User: How does an antibody grip a site where acidic side chains surround a small hydrophobic patch? The target is the molybdopterin synthase sulfur carrier subunit from Actinomycetota.

Target: MAQVHFSAGLRELTEGLAQVEVDASTVRGLITALDEMFPGVGDRLSEASSVAIDGEIFTDAEYEPVSENSEVHFLDIFQGG

Starting Fv: VH: QVQLTESGPGLVAPSQSLSITCTVSGFSLTSYLVHWVRQPPGKGLEWLVVIRLVGITYYNSALKSRLSISKDNSKSQVFLKMNSLQTDDTAMYYCARGSSMAYWGQGTTLTVSS VL: DIELTQSPATLSVTPGDSVSLSCRASQSVRRRLHWYQQKSHESPRLLIKYASTLESGIPSRFSGSGSGTDFTLSINSVETEDFGMYFCQQGRSNPYTFGGGTKLEIK

Model: It has to cover the nonpolar surface while giving nearby carboxylates polar partners. Numbering each chain sequentially, the heavy chain meets target Met37, Phe38 and Pro39 and hydrogen-bonds to Glu15 and Glu36, while light-chain arginines pair with target Asp35 and Asp43. All structures and binding effects here are computed predictions, not measurements.

User: The first candidate is heavy-chain Arg52→Trp. The arginine rests against target Glu15 and Pro39. What happens?

Model: Predicted affinity is far lower, so the start remains the running best. No reliable binding pose emerges to explain why.

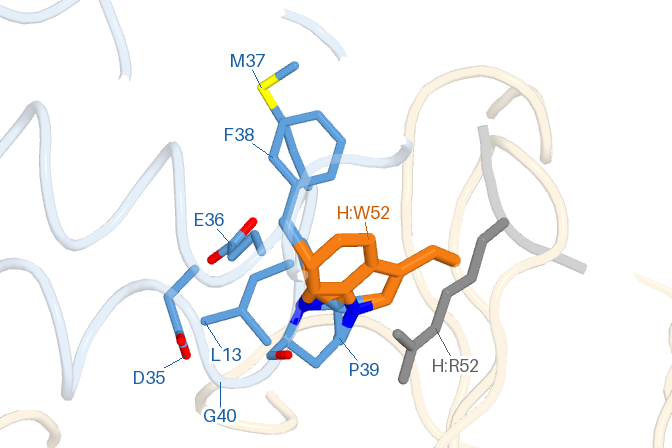
Heavy-chain Arg52→Trp, old side chain gray and new orange, with target residues including Phe38 and Pro39 in blue. Each close-up shows one of several predicted models, with close polar atoms joined by dashes; the text follows the consensus of the predictions, so the two can differ.

User: What about light-chain Arg30→Tyr, where the arginine forms a salt bridge with target Asp43?

Model: The calculation disfavors it, and Arg30 stays. The new contacts are uncertain, but a neutral ring presumably cannot replace the charge pair.

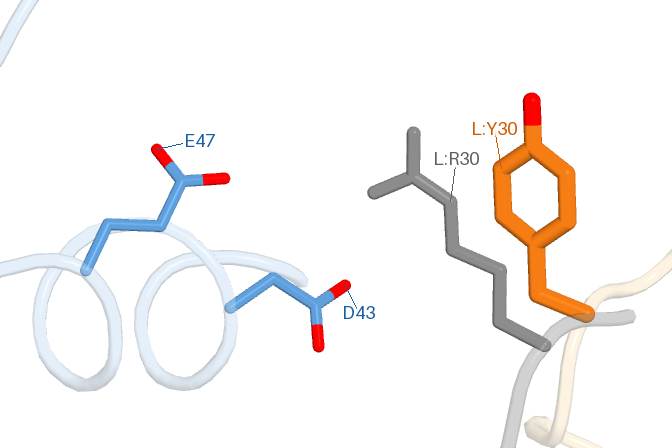
Light-chain Arg30→Tyr with target Asp43 and Glu47.

User: And heavy-chain Ser31→Met with light-chain Thr53→Asp? The serine grazes target Met37; the threonine has no consistent partner.

Model: Predicted affinity increases, and both enter the running best. The methionine lies against target Met1 and the aspartate pairs with target Arg28, though light-chain Tyr50 loses its hydrogen bond to target Glu36. Either new contact could account for the gain.

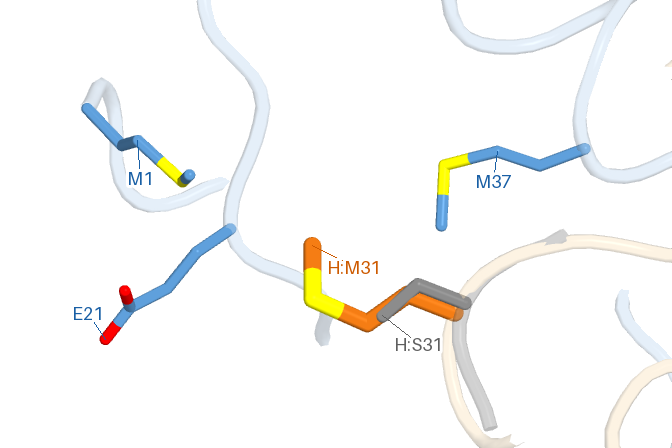
Heavy-chain Ser31→Met with target Met1, Glu21 and Met37.

User: Consider heavy-chain Leu53→Lys with Val54→Gly. Both backbones hydrogen-bond to target Glu15. The leucine touches target Met37 and Phe38, the valine Glu15 and Leu17.

Model: This candidate is predicted to bind much more weakly and is dropped. Its pose is unresolved. Lost hydrophobic packing is plausible, but the two effects cannot be separated.

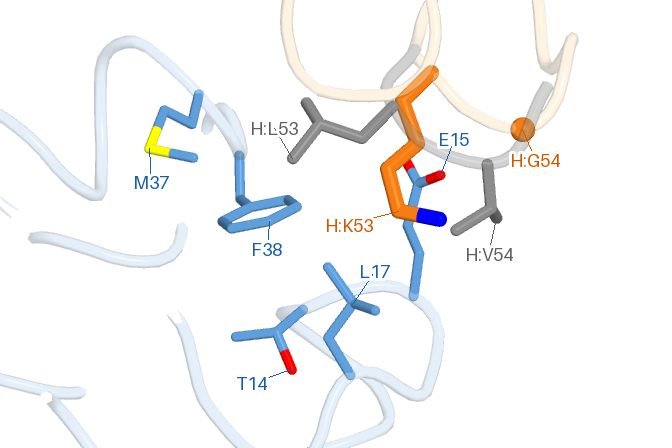
Heavy-chain Leu53→Lys and Val54→Gly with target Glu15, Leu17, Met37 and Phe38.

User: Heavy-chain Leu33 sits against target Pro39. How does Leu33→Trp fare?

Model: It is strongly disfavored by the calculation, so leucine stays. The complex cannot be placed reliably; the indole may be too bulky for this space.

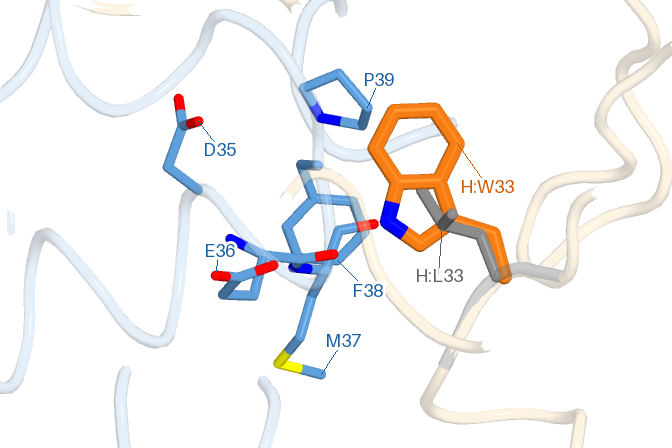
Heavy-chain Leu33→Trp laid onto the earlier design's pose, with target Met37, Phe38 and Pro39.

User: What of heavy-chain Val54→Tyr, at the contact with target Glu15 and Leu17?

Model: Predicted affinity decreases sharply, and valine is kept. Without a dependable pose, I can only infer that the ring fits poorly where a compact side chain sits.

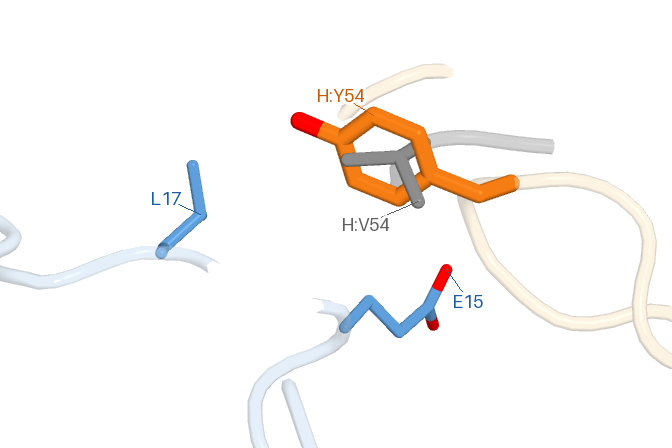
Heavy-chain Val54→Tyr with target Glu15 and Leu17.

User: Light-chain Arg32 forms salt bridges with both target Asp35 and Asp43. What does Arg32→Lys do?

Model: Predicted affinity is much lower, and the candidate is set aside with no clear pose. Charge alone seems insufficient: arginine's broad guanidinium group can span two carboxylates more readily than lysine's single amine.

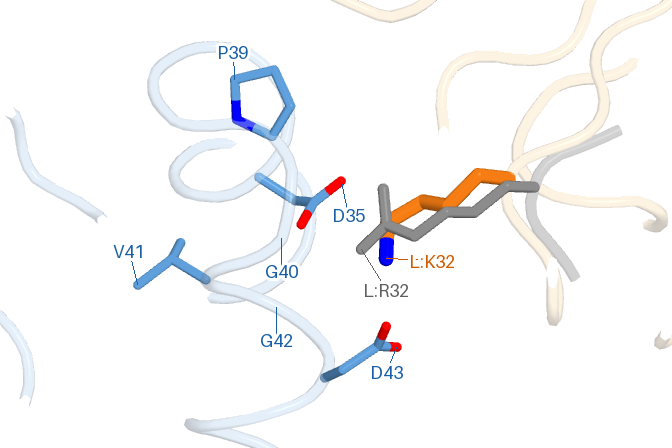
Light-chain Arg32→Lys with target Asp35, Gly40 and Asp43.

User: And light-chain Arg32→Tyr, between the same aspartates?

Model: It is predicted to bind more weakly than the running best and is not kept. Its placement is uncertain. Tyrosine can donate a hydrogen bond, but that probably falls short of two salt bridges.

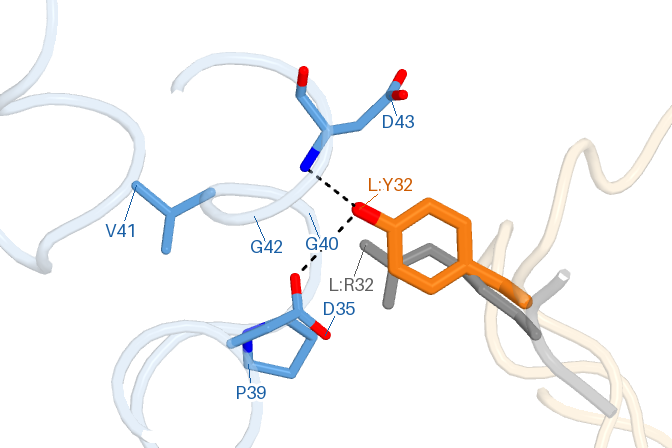
Light-chain Arg32→Tyr with target Asp35, Gly40 and Asp43.

User: How about light-chain Arg32→Asn at that double salt bridge?

Model: The calculation strongly disfavors it, so Arg32 remains. No trustworthy pose appears, and asparagine likely lacks both the reach and the charge.

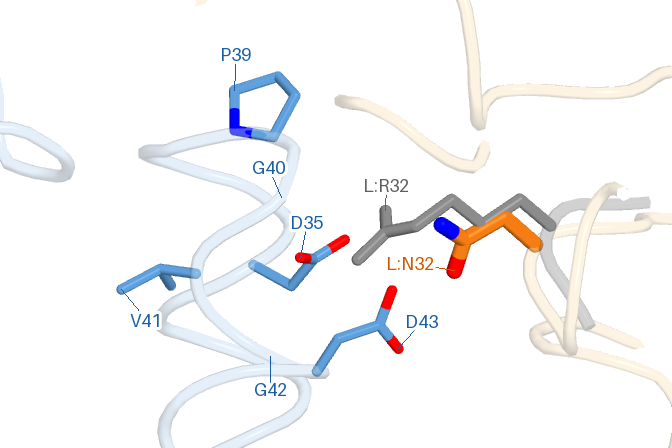
Light-chain Arg32→Asn with target Asp35, Gly40 and Asp43.

User: Back at the valine touching target Glu15 and Leu17, what follows from heavy-chain Val54→Asp?

Model: A large decrease in predicted affinity, leaving the running best unchanged. The geometry is unresolved, but a carboxylate could repel Glu15 and would suit Leu17 poorly. Together, the variants here suggest a need for compact hydrophobic bulk.

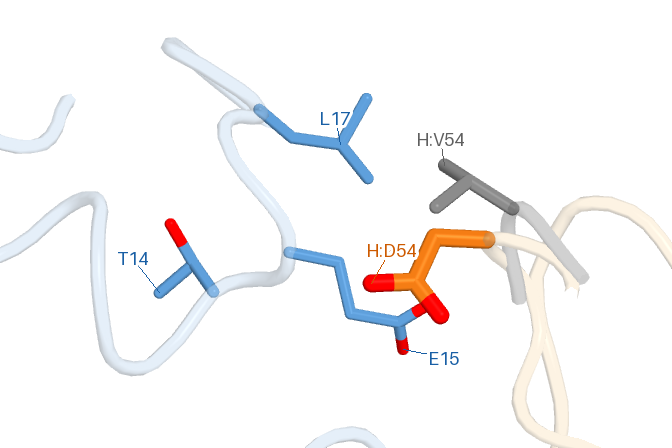
Heavy-chain Val54→Asp laid onto the earlier design's pose, with target Thr14, Glu15 and Leu17.

User: In the running best, heavy-chain Arg52 touches target Glu15 and forms a salt bridge with it. What does Arg52→Trp do on this background?

Model: Predicted affinity is higher, and Trp52 is carried forward. Its ring lies against target Glu15, Phe38 and Pro39. The backbones of heavy-chain Gly55 and Ile56 gain hydrogen bonds to target Glu15, and light-chain Lys49 pairs with target Glu36.

The ring plausibly covers the hydrophobic patch while the loop satisfies the glutamate. Only heavy-chain Met31 and light-chain Asp53 distinguish this from the first candidate, so the effect appears to depend on one or both, though the contacts do not show how.

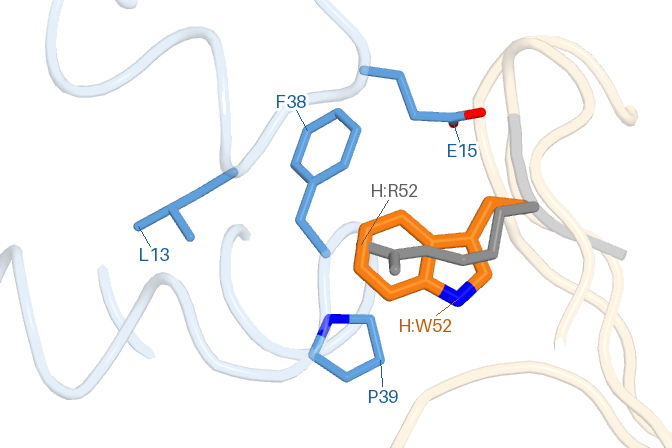
Heavy-chain Arg52→Trp with target Leu13, Glu15, Phe38 and Pro39.

User: Heavy-chain Ile56 now touches target Glu15 and hydrogen-bonds to it through the backbone. What about Ile56→Lys?

Model: This candidate is predicted to bind more tightly and becomes the running best. Lysine makes the same contacts, so they do not explain the gain. A positive charge near an acidic surface may help at longer range.

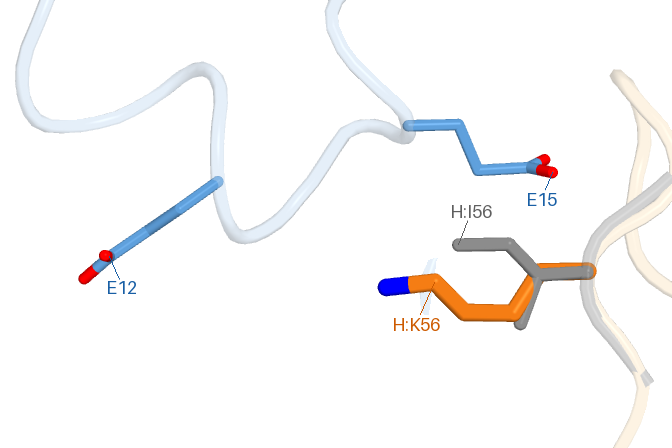
Heavy-chain Ile56→Lys with target Glu12 and Glu15.

User: Take light-chain Arg30→Asp with Arg32→Gly. Here Arg30 pairs with target Asp43 and Glu47, while Arg32 bridges target Asp35 and Asp43 and touches Gly40.

Model: Predicted affinity decreases steeply, and neither is kept. The new aspartate sits near the like charge of target Asp43, and the glycine makes no lasting contact. Heavy-chain Ser99 also loses contact with target Pro39. Light-chain Arg92 picks up a salt bridge to Asp43, apparently too little to offset the combined losses.

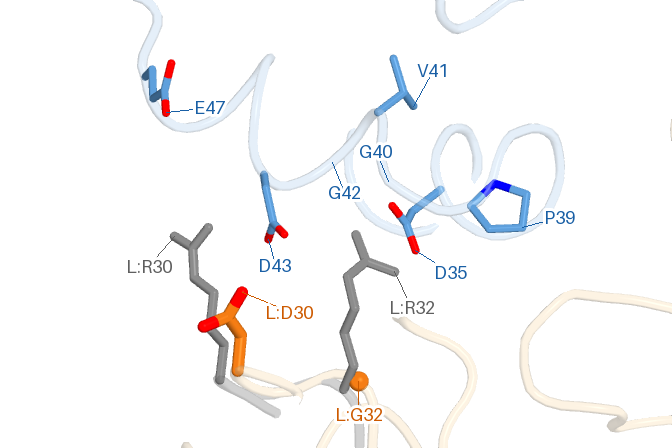
Light-chain Arg30→Asp and Arg32→Gly with target Asp35, Asp43 and Glu47.

User: What happens with light-chain Asp53→Ser, where the aspartate pairs with target Arg28?

Model: Binding is predicted to be far weaker, so Asp53 stays. There is no reliable pose, but this single replacement suggests that the salt bridge matters. It leaves the contribution of heavy-chain Met31 open.

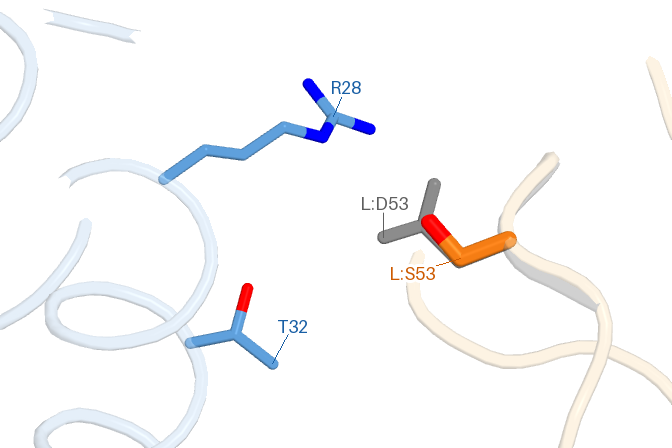
Light-chain Asp53→Ser laid onto the earlier design's pose, with target Arg28 and Thr32.

User: And heavy-chain Leu33→Pro, at the leucine resting on target Pro39?

Model: The calculation favors it, and it joins the running best. The proline touches target Met37 as well as Pro39, and neighboring heavy-chain Tyr32 now meets target Glu36 and Met37. A compact ring may let the loop settle closer, consistent with the result for bulky tryptophan here.

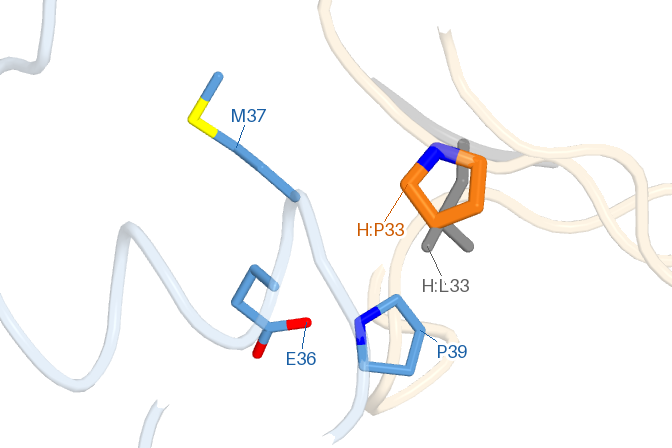
Heavy-chain Leu33→Pro with target Glu36, Met37 and Pro39.

User: How about heavy-chain Gly55→Arg with light-chain Tyr50→Phe? The glycine backbone hydrogen-bonds to target Glu15. The tyrosine lies against target Thr32, Asp35 and Glu36 and hydrogen-bonds to Asp35.

Model: Predicted affinity is far lower, and both are dropped. The pose shifts, leaving the arginine without a stable partner and the phenylalanine just brushing Asp35. Target Glu36 loses its packing with heavy-chain Ser99 and its salt bridge with light-chain Lys49. The cause could be lost glycine flexibility, the missing hydroxyl, or both.

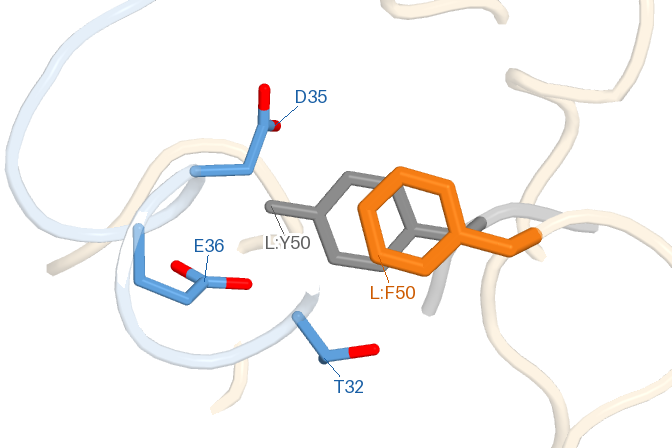
Light-chain Tyr50→Phe with target Thr32, Asp35 and Glu36.

User: Which design is best overall?

Model: The one carrying heavy-chain Ser31→Met, Leu33→Pro, Arg52→Trp and Ile56→Lys, plus light-chain Thr53→Asp. Its predicted affinity is far higher than the start's, and its interface is modelled with confidence.

Sequence: VH: QVQLTESGPGLVAPSQSLSITCTVSGFSLTMYPVHWVRQPPGKGLEWLVVIWLVGKTYYNSALKSRLSISKDNSKSQVFLKMNSLQTDDTAMYYCARGSSMAYWGQGTTLTVSS VL: DIELTQSPATLSVTPGDSVSLSCRASQSVRRRLHWYQQKSHESPRLLIKYASDLESGIPSRFSGSGSGTDFTLSINSVETEDFGMYFCQQGRSNPYTFGGGTKLEIK

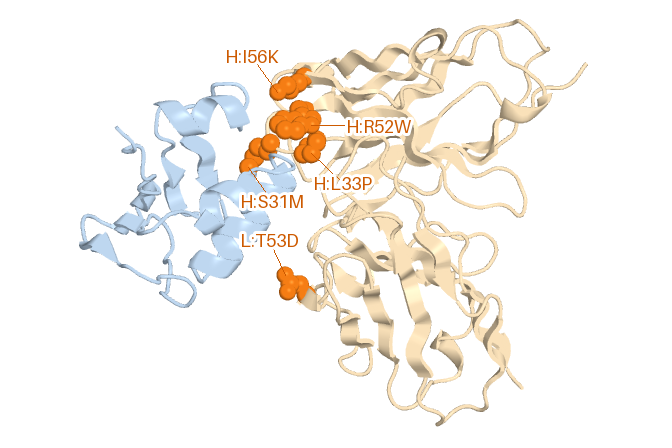
The whole final complex, target pale blue and binder pale orange, with side chains that differ from the start as orange spheres.

User: What does this target want from a binder?

Model: On the heavy chain, the predictions favor compact Pro33 and nonpolar Leu53 over the hydrophobic patch, and Val54 against target Leu17. Aromatic Trp52 is favored too, but only in the background containing heavy-chain Met31 and light-chain Asp53. The backbone of heavy-chain residues 53 to 56 holds target Glu15, with lysine preferred to isoleucine at 56, while heavy-chain Ser99 and Ser100 hydrogen-bond to target Glu36.

On the light chain, they favor complementary charges: arginine at 30 for target Asp43, arginine specifically at 32 for target Asp35 and Asp43, and aspartate at 53 for target Arg28. Light-chain Lys49 and Tyr50 add polar partners for target Glu36 and Asp35.

They disfavor breaking the charge pairs at light-chain 30, 32 and 53, putting large rings at heavy-chain 33 or 54, and placing an acid at heavy-chain 54. Heavy-chain Leu53 and Gly55 and light-chain Tyr50 also look worth preserving, though that evidence comes only from paired replacements.